User: The target is a diguanylate cyclase (GGDEF)-like protein from Halanaerobium.

Target sequence: MLVNLVDVSRRVVREREIEYLSYHDSLTELYNRRYFENEMQRLDGSRRYPISIIIGDLDNLKTVNDNYGHPLGDDYLKKSAKILKDLLRGEDIIARIGGDEFAILLPETGSEGTALICDRIKKEFDRYNSANDFPIPFKISLGCATAKEKNIKLAEVYNQADKSMYKNKGRK

Starting binder: MDPEFQEYFDDFVAAYDSGDQDLLIDAYDALADYLEENYPGFANMSDKEQVRLIIRLLNARYMDQDKYQELLAYIESLKNQ

This is the structural model for those sequences.
């Protein structure tokens, strides 16, 4: 009897953690790449247009890791993730899709609203840097793209946002 | 690193890449059971700590090779605890 209760409890804990972490990044608690891709597929062709995508890339994570080690780099990632998530609505989807990369999916948000969100992200990173003494400033390169209606696949909007981000990263 | 660990972990990675949730849970259970039998330091962790360690290793494999090697070394050290 007691062994069976322990076995059930262990299986429930394992299943819950695995299910959670199959769609979440364990460091930042954001969604992961797999969840983001599933949400793009779900919203593709929906009634939720316009739909926008923002891709962000942390400019200084390698420098933090190289100069101060991975524990501080992990903290840099966690703080960056929190800044991003706190700016977003409950309907918005944010994921960590790479080591220093984030993606944001914005349903019912056009290009003007998306540009305002990108501006707020940059301003909030600047505000955080001014209010805190982290040894290396938080900086993010952003790109965005919008599907006004169902005439473009969200995977292509993602690619457009990614190319936009990469072009902006080269300007710094 | 332990070849049997590598085989179990490779199976877990393949299950993750497949998107099949039941396969993922089964592959995790096999990996965790192997580690509990052969790595006393792992066996002493709570179930939540065990899952999080393995998921950190999985994520590092895709995102951060330096962290991946550090976590592999850490897991190896659990064999002698």
């Amino acid at each position: 009897m007691l062994v069976n209760l322990v076995d059930v409890s262990r299986r429930v804990v394992r299943e819950r953690e695995i299910e959670y972490l199959s769609y979440h990044d364990s460091l930042t608690e954001l969604y992961n790449r797999r969840y983001f891709e599933n949400e793009m597929q779900r919203l593709d062709g929906s009634r939720r247009y316009p739909i926008s995508i923002i891709i962000g890339d942390l400019d200084n994570l390698k420098t933090v890791n190289d100069n101060y080690g991975h524990p501080l780099g992990d903290d840099y990632l966690k703080k960056s993730a929190k800044i991003l998530k706190d700016l977003l609505r409950g309907e918005d989807i944010i994921a960590r899709i790479g080591g220093d990369e984030f993606a944001i999916l914005l349903p019912e948000t056009g290009s003007e609203g998306t540009a305002l969100i990108c501006d707020r992200i940059k301003k909030e990173f600047d505000r955080y840097n001014s209010a805190n003494d982290f040894p290396i400033p938080f900086k993010i390169s952003l790109g965005c793209a919008t599907a006004k209606e169902k005439n473009i696949k969200l995977a292509e909007v993602y690619n457009q946002a990614d190319k936009s981000m990469y072009k902006n990263k080269g300007r710094k | 690193m332990d070849p049997e660990f590598q085989e179990y972990f490779d199976d877990f990675v393949a299950a993750y890449d497949s998107g099949d949730q039941d396969l993922l849970i089964d592959a995790y259970d096999a990996l965790a059971d192997y580690l509990e039998e052969n790595y006393p330091g792992f066996a002493n962790m709570s179930d939540k700590e065990q899952v999080r360690l393995i998921i950190r290793l999985l994520n590092a494999r895709y995102m951060d090779q330096d962290k991946y090697q550090e976590l592999l070394a850490y897991i190896e050290s659990l064999k002698n605890q």

All the structures and binding effects here come from computation, not measurement.

What does mutating the binder's Y to V at position 28 do?

Advisor: It is computed to be neutral. Y28, in helix 2, lies against the target's R14 and I18. Valine reaches only I18, but the binder's Q50 gains a hydrogen bond to R14, which may compensate. The starting design remains the parent.

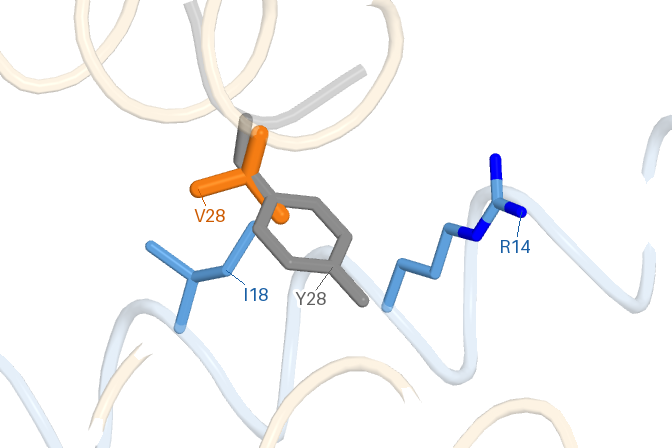
Y to V at position 28 beside the target's R14 and I18, with the old side chain gray, the new one orange and target residues blue. Here and below, any dashes link polar atoms that lie close in one sampled model; the text goes by what most predictions agree on, which may be fewer bonds.

User: What about K to E at position 67?

Advisor: No real change in binding is expected. K67, in helix 5, forms a salt bridge with the target's D74, while glutamate finds no lasting partner. That bridge seems dispensable, and the parent stays.

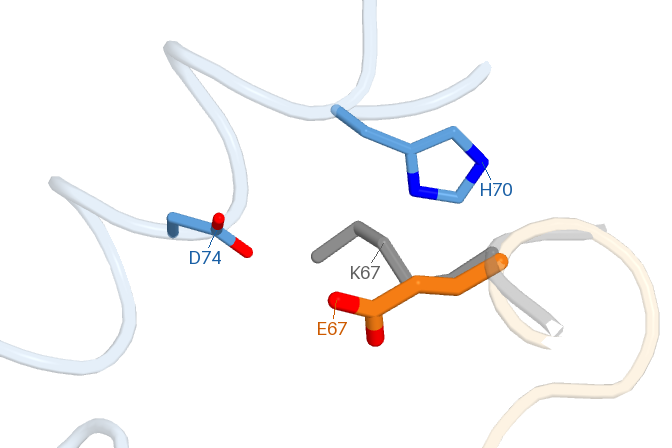
K to E at position 67, with the target's H70 and D74.

User: And E to F at position 76?

Advisor: This mutation is also computed to be neutral and is left behind. Neither side chain at this helix 5 position keeps in contact with the target.

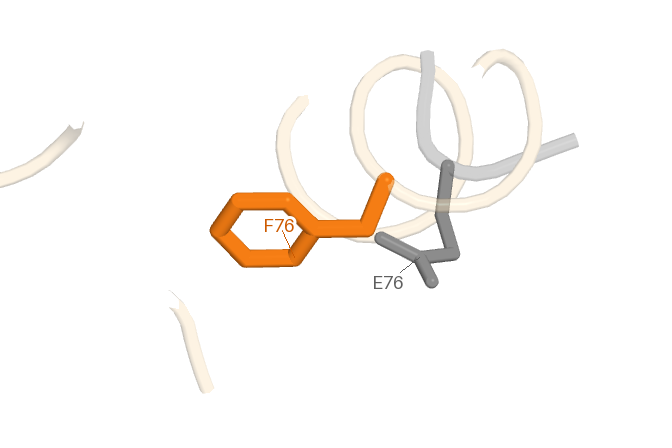
E to F at position 76, with no target residue near enough to draw.

User: How does M to Q at position 63 fare?

Advisor: The variant is expected to bind about as well as the parent, which stays. M63, in helix 4, rests against the target's loop residues G98 and G99. The variant's placement is uncertain, so what glutamine does there is unclear.

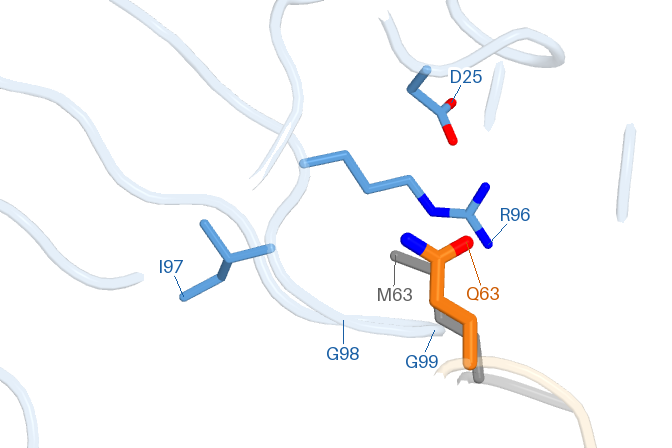
M to Q at position 63, with the target's D25, R96, I97, G98 and G99.

User: What happens with R to I at position 56?

Advisor: The computed effect is neutral, so it is not kept. R56, in helix 4, only grazes the target's S26 and may have little to lose, but this variant cannot be reliably positioned either.

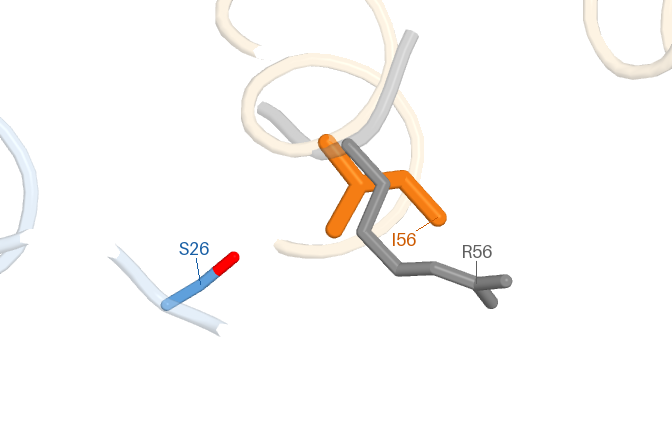
R to I at position 56, with the target's S26.

User: And N to D at position 59?

Advisor: This is computed to be favorable, and the variant becomes the parent. Both side chains hydrogen-bond from helix 4 to the target's S26. A charged acceptor may strengthen that bond, but it also sits near the target's negative D25, so the contacts do not fully explain the gain.

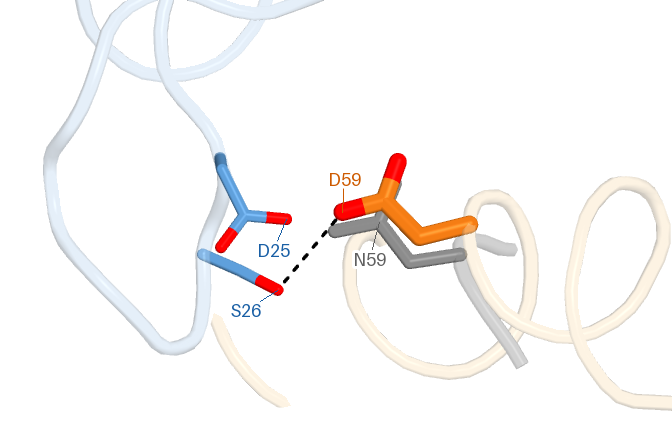
N to D at position 59, with the target's D25 and S26.

User: What does V to I at position 51 do?

Advisor: It is expected to make a weaker binder than the new parent, so valine stays. V51, in helix 4, fits against the target's E17 and I18, and isoleucine also reaches R14. However, the binder loses its D33 salt bridge to R14, its E36 bridge to R10 and D47's close fit against R10. The extra bulk may disturb these arginines.

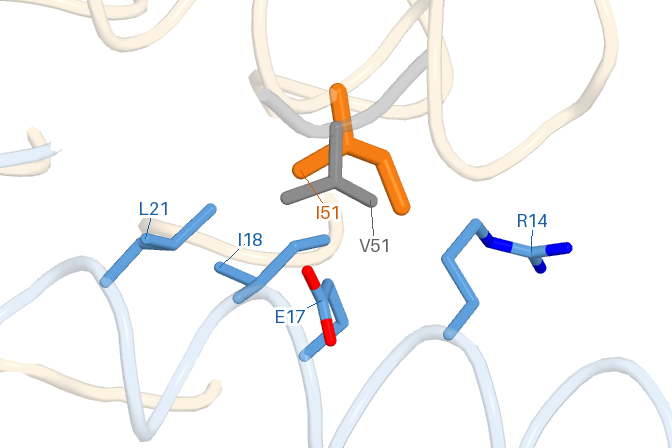
V to I at position 51, with the target's R14, E17, I18 and L21.

User: What about K to N at position 48?

Advisor: The mutation is computed to be unfavorable and is dropped. K48, in helix 4, lies along the target's E17, which the shorter, uncharged asparagine hardly reaches. Salt bridges from the binder's D33, E36 and R52 also disappear. Length, charge or both could matter.

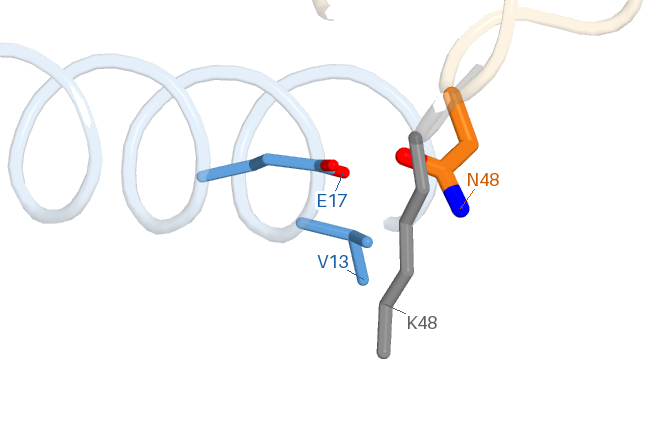
K to N at position 48, with the target's V13 and E17.

User: And Q to E at position 69?

Advisor: Binding is expected to stay much the same, and the parent is retained. Neither residue at this helix 5 site steadily engages the target. The binder's M63 picks up a contact with the target's R96, to no apparent benefit.

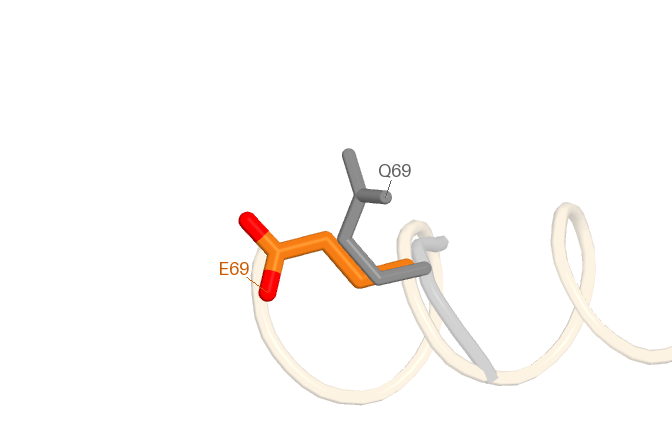
Q to E at position 69, with no target residue near enough to draw.

User: How does D to W at position 47 fare?

Advisor: A weaker binder is expected, so aspartate stays. D47, in helix 4, forms a salt bridge with the target's R10. Tryptophan instead leans on the target's V13 and R14, and the binder's D33 and E36 lose bridges too. New contacts from the binder's Y16 and M63 apparently cannot replace this charge pairing.

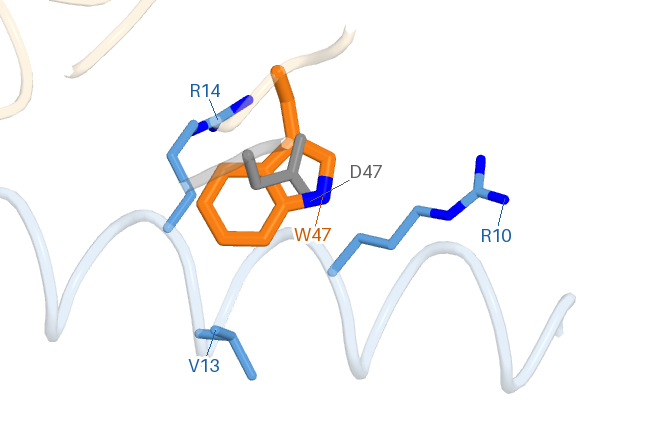
D to W at position 47, with the target's R10, V13 and R14.

User: What happens with D to Y at position 29?

Advisor: It is computed to be strongly unfavorable and is discarded. D29, in helix 2, forms a salt bridge with the target's R14, which tyrosine cannot do. Lost charge or added bulk could be responsible, but the variant's position on the target is too uncertain to say.

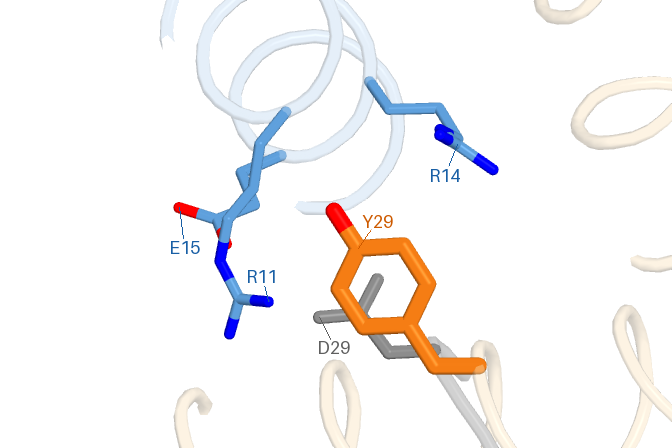
D to Y at position 29, with the target's R11, R14 and E15.

User: And E to F at position 36?

Advisor: This variant is expected to be a weaker binder, leaving the parent in place. E36, in helix 2, pairs with the target's R10 and R14, whereas phenylalanine holds no stable contact. Bridges from the binder's D33 and R56 to the target's R14 and D74, respectively, go as well.

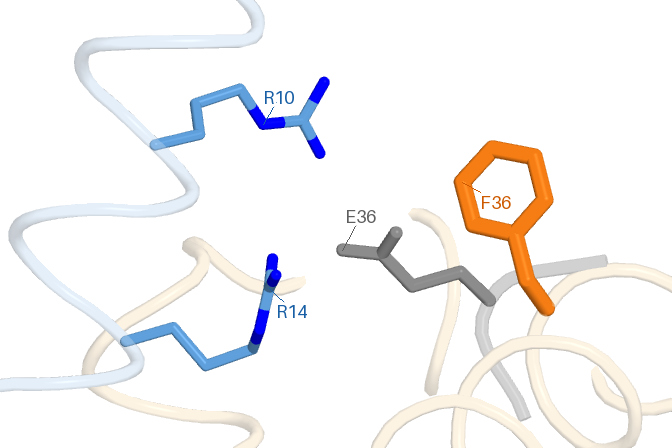
E to F at position 36, with the target's R10 and R14.

User: What about E to Y at position 36?

Advisor: That too is computed to be unfavorable, so glutamate stays. Tyrosine makes no lasting target contact despite its hydroxyl, and the same bridges vanish. Both rings probably suffer from lacking a negative charge.

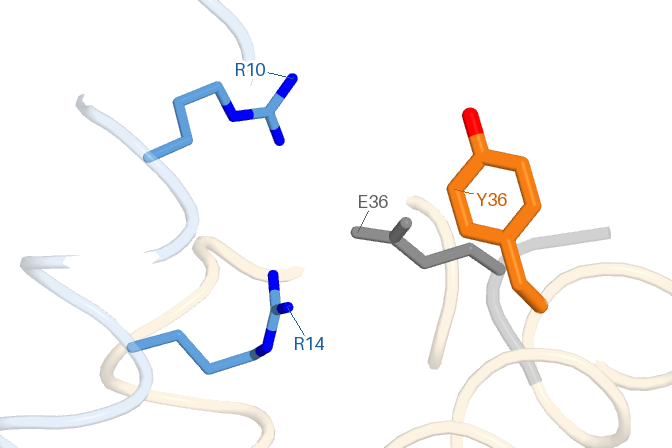
E to Y at position 36, with the target's R10 and R14.

User: What does D to G at position 47 do?

Advisor: The computed effect is unfavorable, and it is not kept. Glycine gives up the bridge to the target's R10, and the binder's D33, E36 and R52 also lose bridges. With both large and tiny replacements faring worse, the missing carboxylate is the likely common cause.

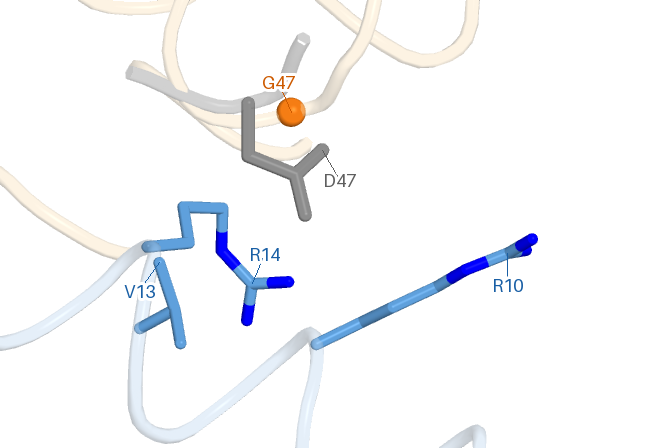
D to G at position 47, with the target's R10, V13 and R14.

User: And K to M at position 48?

Advisor: It is expected to give a weaker binder, so lysine stays. Methionine still lies along the target's E17, but the binder's D33 and E36 lose bridges, despite new contacts from its Q21 and M63. Together with asparagine, this suggests that positive charge matters here and length alone is insufficient.

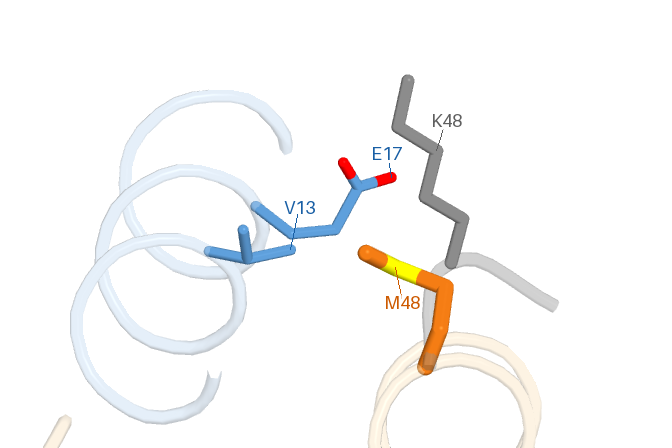
K to M at position 48, with the target's V13 and E17.

User: How does D to I at position 17 of the binder fare?

Advisor: It is computed to be neutral and is not carried forward. Either side chain in helix 1 just brushes the target's R34. The binder's D47 and E70 gain contacts with the target's R14 and H70, respectively, without evident benefit.

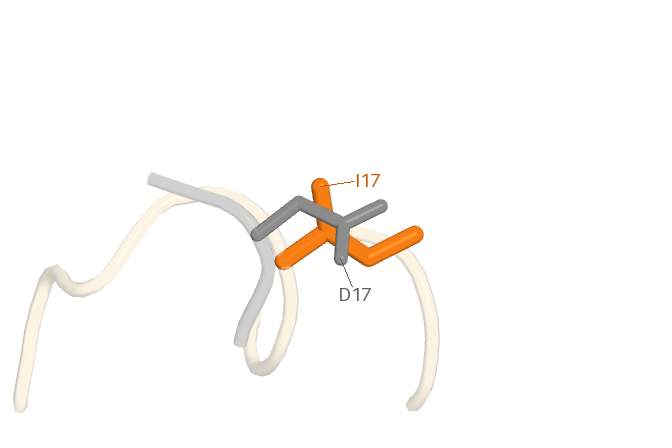
D to I at position 17, with no target residue near enough to draw.

User: What about I to F at position 55?

Advisor: The variant is expected to be a much stronger binder and becomes the parent. Both side chains reach from helix 4 to the target's I18 and L21, but the broader ring probably covers this hydrophobic patch more fully. The binder's R52 also settles against L21. The binder's D33 loses its bridge to the target's R14 here too, so that loss alone is unlikely to explain the weaker variants.

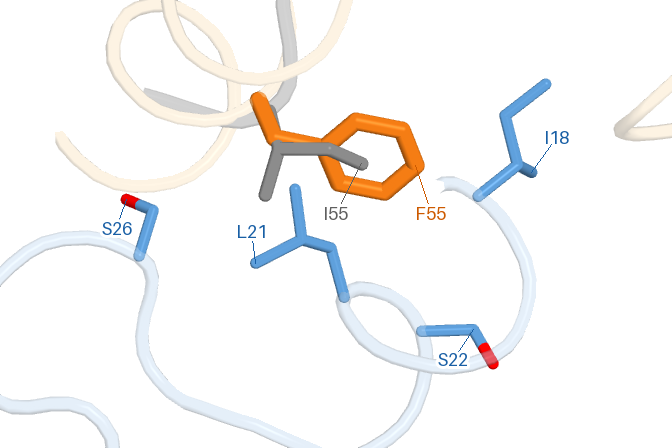
I to F at position 55, with the target's I18, L21, S22 and S26.

User: Which design is best overall, and what does this target want?

Advisor: The best combines N to D at position 59 with I to F at position 55. It is expected to be a much stronger binder than the start, and its interface is modelled with confidence.

Final binder: MDPEFQEYFDDFVAAYDSGDQDLLIDAYDALADYLEENYPGFANMSDKEQVRLIFRLLDARYMDQDKYQELLAYIESLKNQ

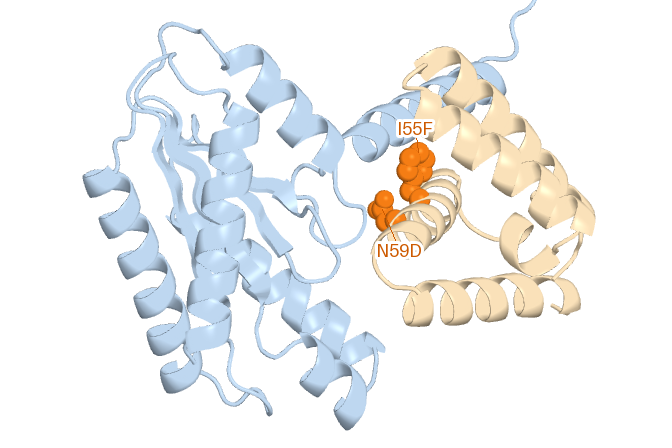
The whole final complex, with the target pale blue, the binder pale orange and the side chains that differ from the start as orange spheres.

The predictions favor hydrophobic coverage of the target's I18 and L21. Binder residues L24, I25, Y28 and V51 gather around I18, while F55 spans both. Position 55 benefits from an aromatic ring, but position 51 prefers valine to the larger isoleucine.

Around that patch, they favor complementary charges. Acidic binder residues at 29, 36 and 47 suit the target's R10 and R14, although the E36 bridges are not among the final model's main contacts. The binder's K48 and R52 suit the target's E17, with R52 also bridging to its E29. Binder position 59 favors aspartate, which hydrogen-bonds to the target's S26. The binder's Y16 and Q21 add hydrogen bonds to the target's R34 and S22, respectively, but their importance is untested.

The mutations to avoid are those that remove the charge at binder positions 29, 36, 47 or 48, especially 29, or enlarge position 51. Those tried at 17, 28, 56, 63, 67, 69 and 76 make little predicted difference.